Tuning a nanobody against a histidine kinase/HSP90-like ATPase domain

The surface this nanobody covers is helical, with leucine, isoleucine and valine side chains lying among acidic residues. It belongs to a histidine kinase/HSP90-like ATPase domain-containing protein from Candidatus Gallimonas.

Target sequence: MNALIDLKIPLESDLMTTVRLLTGGVCSLVGLGLEESEDCKVCVTESLLLLKHGGCRAAHLTFVREGGVRVTIEGEEAGGEALSSMEEEISVALLEALVQDLTMQKTDAGVSRICFALPCR

Starting nanobody: EVQLVESGGGLVQPGGSLRLSCAASGFTSRLYIMAWFRQAPGKEREGVSGILSGNGKSYYADSVKGRFTISSDNAKNTVYLQMNSLRPEDTAVYYCARSDVKHSEAVLAGGMDYWGKGTLVTVSS

Structure prediction before any mutation:
């Protein structure tokens, strides 16, 4: 495994800006353009919120260089039940529209893992 | 000055149809979500349908799938909600909402950045 960044964070609202900035830095490092970098930031943020909505208290993020960037986001410390909602469906649709190779895993508690890629263009 | 203006609400009999419109003005973002929410008396506001700019992908709450259709007219900056086979439980104030996706607010957990004032739909005999 050839990760550029590997980190674990608590899923707290005051860390969303920090993660967004870190994501921007990774996108710059791998050479993504402005539009793809903004898409990546949005998708990371939406993924973290999906995990938080599903009851996870922490997330493990991995960024891998792969002709662009591959992002894996795994929920940890699950403690609650998640209910499906139209807002979740919109967030999933946004991910599907913006990134490639989107995969998502669910448990009985909700979404537990999200993986996607953004190519350099 | 940004603005969302809903129209098309009213009183309709069960089984009837209405078409809601949401006119957007003053927005500049190219990547956005337009969505309809509704709130019945004494209940929480709930999502009804949404549409993503660009590719036009749309989403529906399970309770309205097959009966409601969201669409957009980009030339008029207007989004529509066609509501067919209406039932008394569809009675609510319907709100148009918008998220300018690449700004700071996330869509989930009430991440809509802008809201209209709402239009009342009453389904009753």
């Amino acid at each position: 495994m050839n990760a550029l960044i590997d980190l674990k964070i608590p899923l707290e609202s005051d860390l969303m800006t920090t993660v967004r900035l870190l994501t921007g830095g990774v996108c710059s490092l791998v050479g993504l353009g402005l539009e793809e970098s903004e898409d990546c930031k949005v998708c990371v943020t939406e993924s973290l919120l999906l995990l938080k909505h599903g009851g996870c208290r922490a997330a493990h993020l991995t960024f891998v260089r792969e002709g662009g960037v591959r992002v894996t986001i795994e929920g940890e410390e699950a403690g609650g039940e998640a209910l499906s909602s139209m807002e979740e469906e919109i967030s999933v649709a946004l991910l599907e529209a913006l990134v490639q190779d989107l995969t998502m895993q669910k448990t009985d508690a909700g979404v537990s893992r999200i993986c996607f890629a953004l190519p350099c263009r | 000055e940004v603005q969302l203006v809903e129209s098309g609400g009213g009183l309709v009999q069960p089984g009837g149809s209405l078409r809601l419109s949401c006119a957007a003005s003053g927005f500049t973002s190219r990547l956005y979500i337009m969505a309809w929410f509704r709130q019945a008396p004494g209940k929480e506001r709930e999502g009804v349908s949404g549409i993503l700019s660009g590719n036009g992908k749309s989403y529906y709450a399970d309770s309205v799938k097959g009966r409601f259709t969201i669409s957009s007219d980009n030339a008029k900056n207007t989004v529509y909600l066609q509501m067919n086979s209406l039932r008394p439980e569809d009675t609510a104030v319907y709100y148009c909402a918008r998220s300018d996706v690449k700004h700071s607010e996330a869509v989930l957990a009430g991440g809509m950045d802008y809201w209209g004032k709402g239009t009342l739909v009453t389904v009753s005999s």

All structures and binding effects here are computed, not measured. Numbering runs sequentially along each chain, without an antibody scheme. Each variant is compared with the parent sequence, the best design up to that point.

1. The variant with L to F at position 31 and S to A at position 104 has a lower estimated affinity than the parent sequence. In the parent, L31 in CDR1 rests against target L98, and S104 in CDR3 makes a backbone hydrogen bond to target R20. The variant cannot be placed reliably, leaving the cause open.

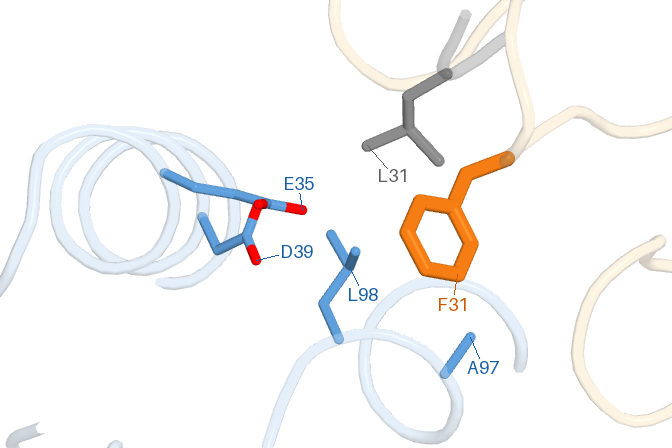
L to F at position 31 near target A97 and L98, with the old side chain gray, the new one orange and target residues blue. In every panel, a dashed line is a polar contact in that particular model; the text goes by what most predictions agree on, which may be fewer bonds.

2. Together, L to I at position 31 and L to V at position 108 are predicted to be neutral for binding. Position 31 loses target L98. In CDR3, the shorter V108 gives up target L49, L50 and E88, keeps E87, and gains I90 and a backbone hydrogen bond to E46. Gains and losses may cancel, and the parent stays.

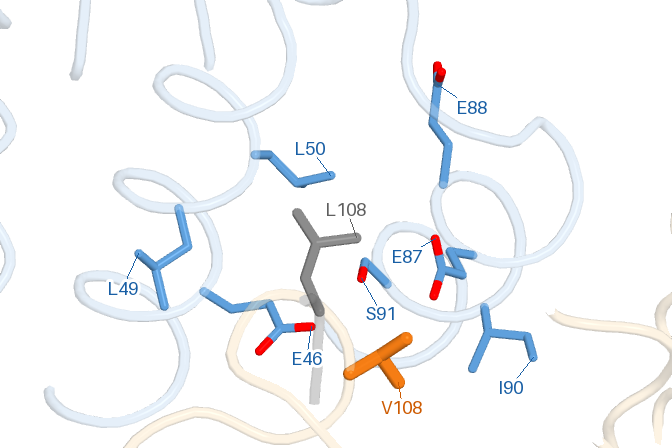
L to V at position 108, with target E46, L49, E87 and I90.

3. Predicted binding after L to I at position 31 and K to L at position 102 is better than the parent's. I31 only grazes target L98. Position 102 trades a salt bridge with target D39 and contacts with E38 and V42 for packing against L94 and L98, natural partners for a leucine. The binder shifts, and S104 takes over from V107 in hydrogen bonding to target E46, so the gain may reflect the whole rearrangement. Both substitutions are kept.

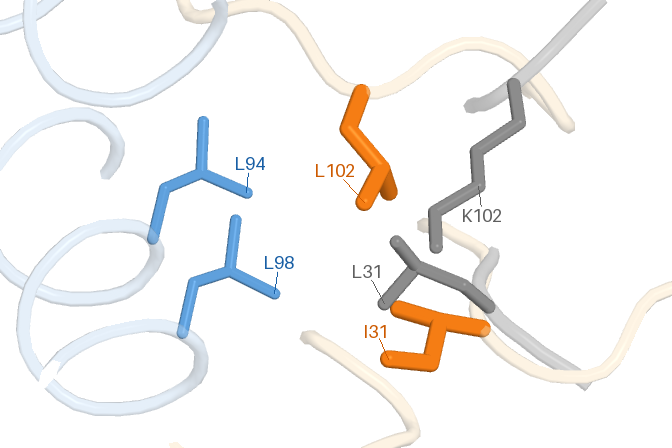
K to L at position 102 and L to I at position 31, with target L94 and L98 and the old binder overlaid on the new pose.

4. Changing L to P at position 102 is estimated to leave binding about the same. Proline holds target L94 but not L98, while binder S104 moves its packing from target S91 to I90. A compact nonpolar ring seems sufficient here, though leucine remains in the parent.

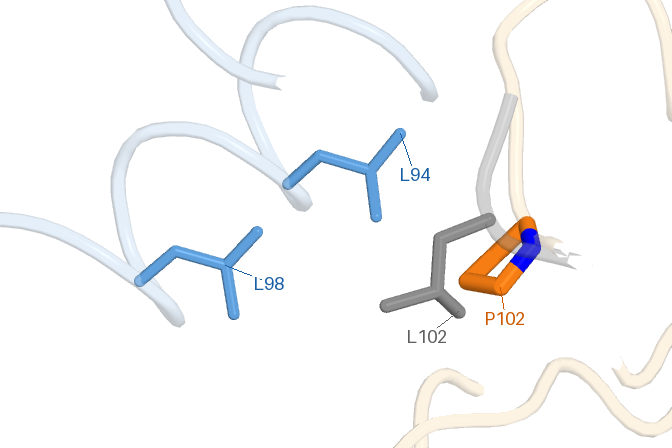
L to P at position 102, with target L94 and L98.

5. The binder bearing N to F at position 55 and V to I at position 107 is predicted to engage the target less tightly. In the parent, N55 in CDR2 hydrogen bonds to the backbone of target A93 and touches A97, while V107 meets target M86 and E87. Phenylalanine cannot make that side-chain bond, but with no dependable structure, either substitution could be responsible.

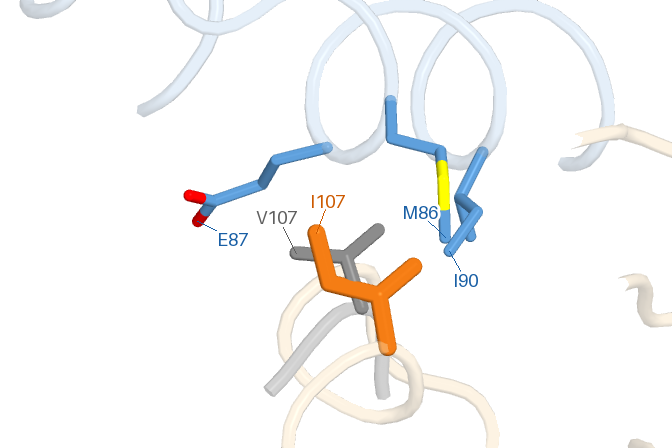
V to I at position 107, with target M86, E87 and I90.

6. Next is L to K at position 52, and the result is a far looser binder in the prediction. L52 lies against target A93 and L94, and the lysine variant finds no convincing placement. The likely cost is pushing a charge onto a nonpolar patch, where it would shed water without gaining a partner.

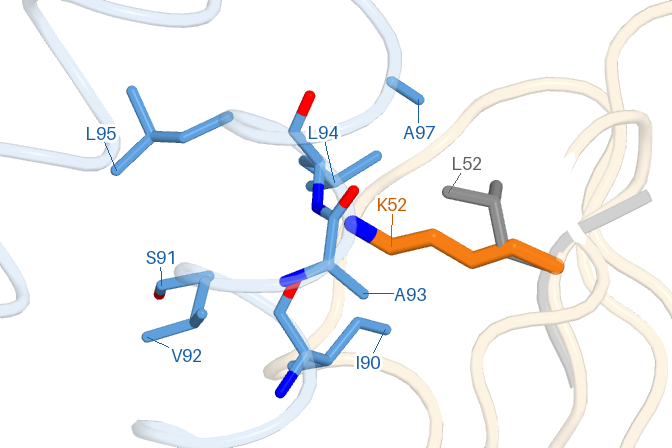
L to K at position 52, overlaid on the parent's pose, with target A93 and L94.

7. With I to V at position 33 and L to K at position 102, estimated affinity is far lower than the parent's. I33 had packed against target I90, and L102 against target L94 and L98. The new arrangement is uncertain, but trimming one nonpolar contact and charging another could both hurt.

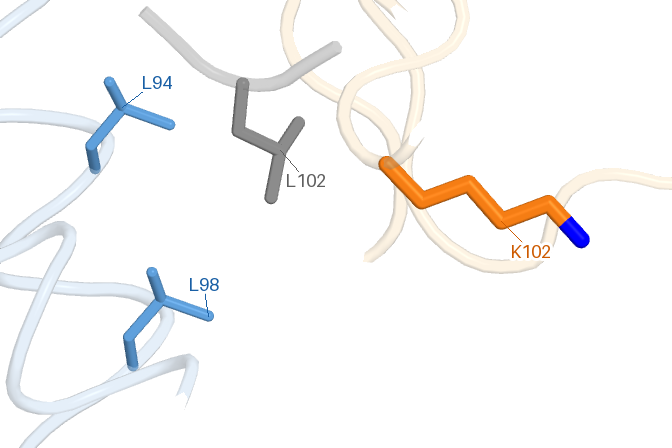
L to K at position 102, overlaid on the parent's pose, with target L94 and L98.

8. Applied to this binder, I to D at position 31 is predicted to be neutral. Isoleucine only brushed target L98, and aspartate makes no lasting contact. Although contacts with target I90 and S91 slip elsewhere, tolerating so different a side chain suggests that position 31 is peripheral. The parent is unchanged.

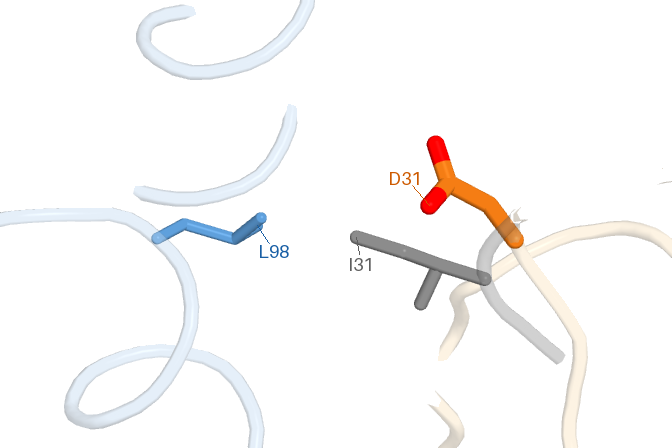
I to D at position 31, with target L98.

9. Computed binding after R to K at position 30 and S to A at position 104 is far worse. In the parent, R30 forms a salt bridge with target E35, and S104 hydrogen bonds to target E46 and S91. No trustworthy structure emerges. Alanine lacks the hydroxyl, and lysine offers fewer hydrogen bonds than arginine, so either loss may matter.

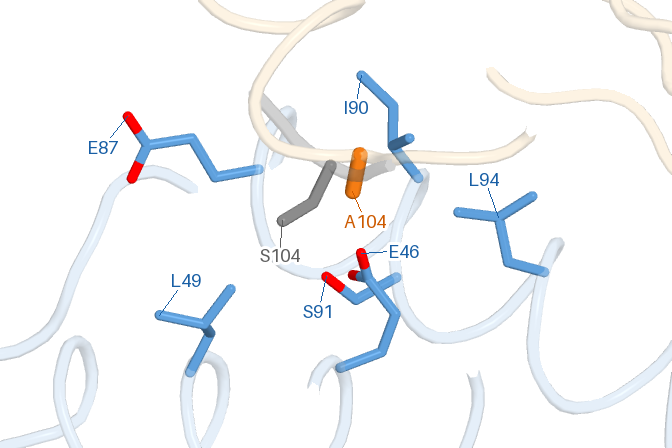
S to A at position 104, with target E46 and S91.

10. The calculation finds that L to P at position 102 with H to T at position 103 hardly changes binding. Proline again keeps target L94 and loses L98. Threonine, like histidine, only skims target E46, I90 and L94, which may explain the indifference. Neither is carried forward.

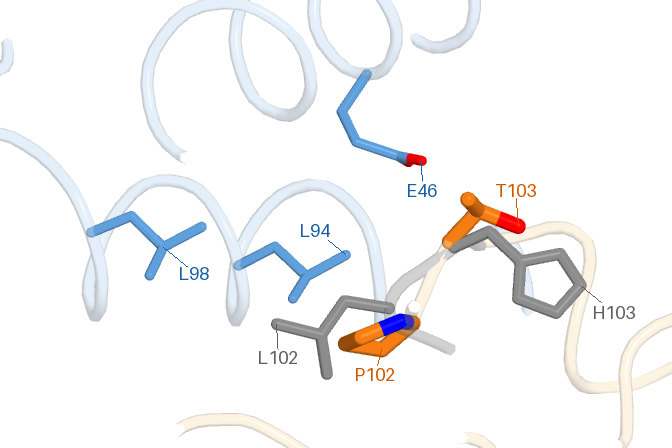
L to P at position 102 and H to T at position 103, with target E46, L94 and L98.

11. Bearing S to T at position 58 and H to S at position 103, the binder is expected to engage the target more tightly. Position 58 loses a faint contact with target E89, and position 103 still only skims target E46 and L94, so their own contacts do not explain the gain. CDR3 may settle differently: binder L102, S104 and E105 gain target V42, I90 and L49 respectively, though some other packing is lost. Both substitutions join the parent sequence.

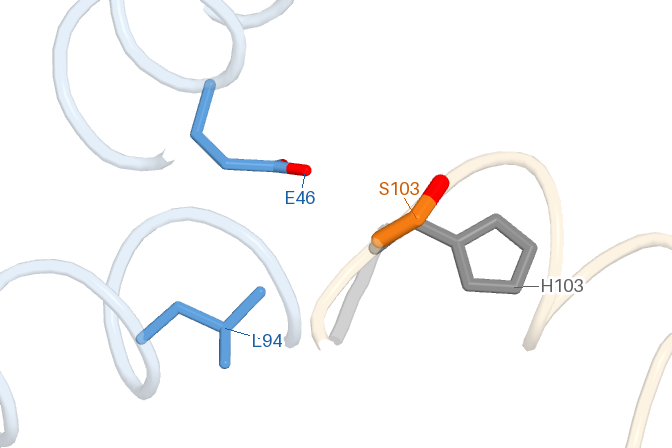
H to S at position 103, with target E46 and L94.

12. Here the substitutions are L to K at position 102 and L to E at position 108, and the modelled binder is far looser. L102 had nestled against target V42, L94 and L98, whereas lysine scarcely reaches V42. L108 had lain against target M86 and E87, whereas glutamate puts a negative charge beside E87. Lost packing and repulsion are both plausible causes.

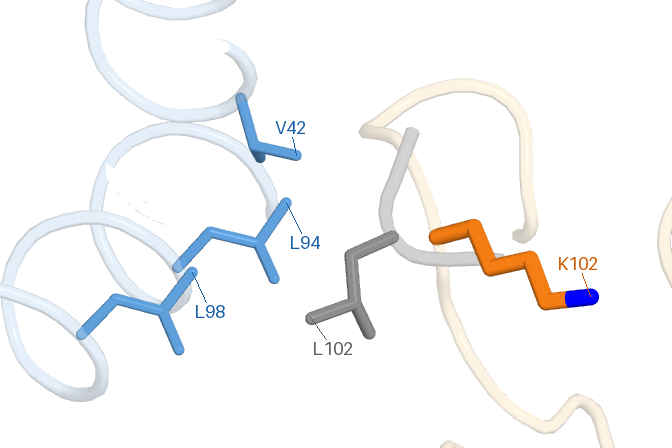
L to K at position 102, with target V42, L94 and L98.

13. The variant with I to N at position 33 and L to F at position 102 has a far lower estimated affinity. By now I33 only grazes target L94, while L102 sits against target V42, L94 and L98. The variant has no reliable placement. Phenylalanine may be too bulky, or the polar asparagine may unsettle the binder's loops.

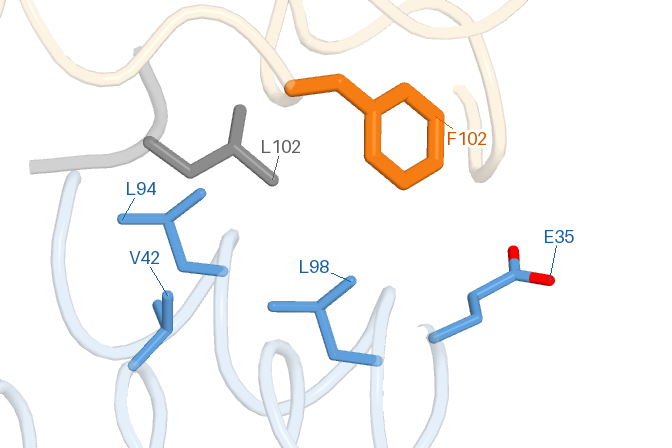
L to F at position 102, overlaid on the parent's pose, with target V42, L94 and L98.

14. On its own, L to V at position 108 is predicted to benefit binding. Valine keeps target E87 and lets go of M86, which does not explain the improvement. The same substitution was part of a neutral pair in variant 2, before the binder shifted, so its value may depend on context. V108 is kept.

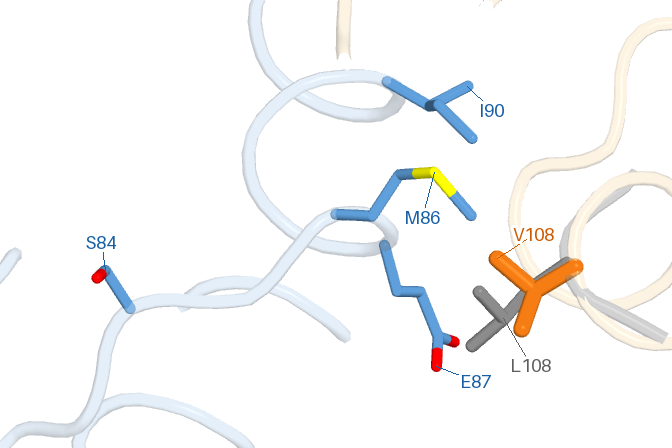
L to V at position 108, with target M86, E87 and I90.

15. After R to Y at position 30 and L to M at position 102, predicted binding is far worse than the parent's. R30 now forms salt bridges with target E35 and D39, which uncharged tyrosine cannot replace. Flexible methionine might also fit target V42, L94 and L98 less well than leucine. The variant's structure is too uncertain to say.

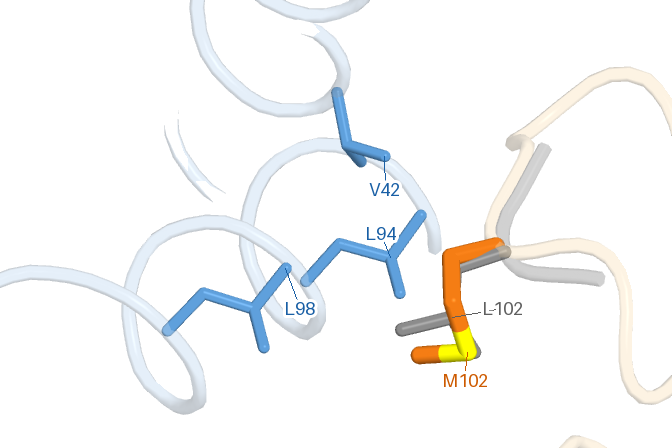
L to M at position 102, with target V42, L94 and L98.

16. Combining R to K at position 30 with Y to I at position 59 is estimated to diminish binding greatly. K30 holds no steady contact where arginine paired with target E35 and D39, while I59 retains tyrosine's partners, target M86, E89 and I90. This points toward the lost salt bridges, although the smaller side chain at 59 may contribute.

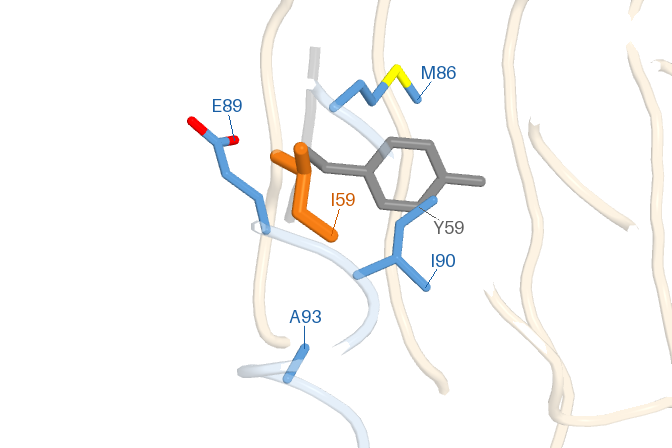
Y to I at position 59, with target M86, E89 and I90.

17. The binder bearing N to K at position 55 and S to P at position 104 is predicted to hold the target far less tightly. In the parent, N55 hydrogen bonds to the backbone of target A93, and S104 to target E46 and S91. The variant yields no credible complex. Proline has neither a hydroxyl nor a backbone NH, and lysine is much longer than asparagine, so both sets of bonds may suffer.

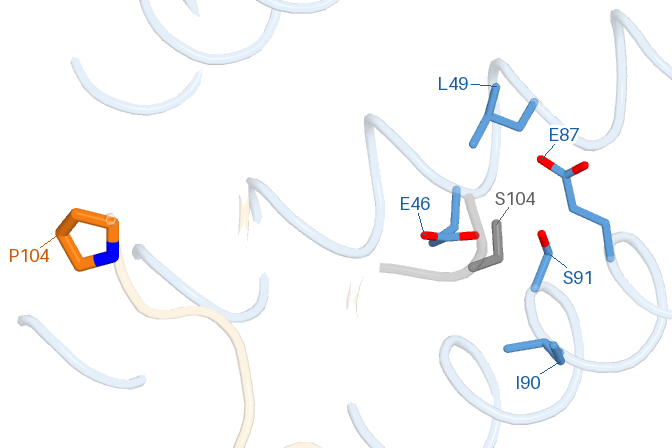
S to P at position 104, overlaid on the parent's pose, with target E46 and S91.

The best design is variant 14, predicted to bind far better than the start, with a confidently modelled interface. It carries I31, T58, L102, S103 and V108.

Final sequence: EVQLVESGGGLVQPGGSLRLSCAASGFTSRIYIMAWFRQAPGKEREGVSGILSGNGKTYYADSVKGRFTISSDNAKNTVYLQMNSLRPEDTAVYYCARSDVLSSEAVVAGGMDYWGKGTLVTVSS

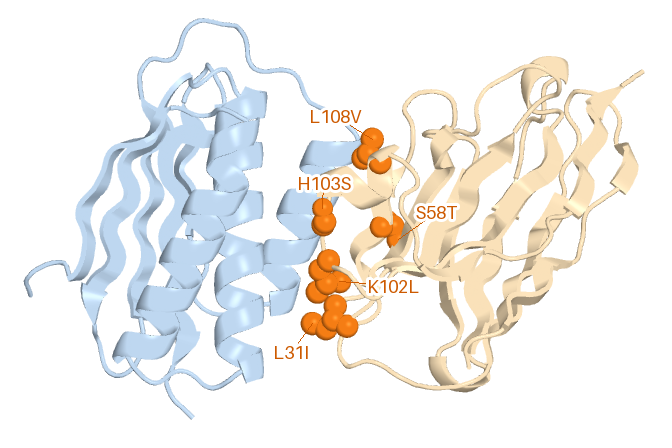
The final complex, with the target pale blue, the binder pale orange and side chains that differ from the start as orange spheres.

The predictions favor a binder that covers the target's nonpolar patch with moderately sized nonpolar side chains: L52 against target A93 and L94, and L102 against target V42, L94 and L98, with proline tolerated at 102. Binder Y59 and V107 extend that cover to target I90, and valine is preferred to leucine at 108, beside target E87.

Around this patch, they favor specific polar partners. Binder R30 pairs with target E35 and D39, binder K57 with target E96, and framework K65 with target E89. Binder S104 hydrogen bonds to target E46 and S91, and binder N55 to the backbone of target A93. These roles are inferred, since positions 30, 55 and 104 change only in pairs, and 57 and 65 are untested.

The clearest thing to avoid is lysine at 52. Paired substitutions also argue against lysine or larger nonpolar side chains at 102, an acid at 108, losing the hydrogen bonds at 55 or 104, and replacing R30, even with another positive residue.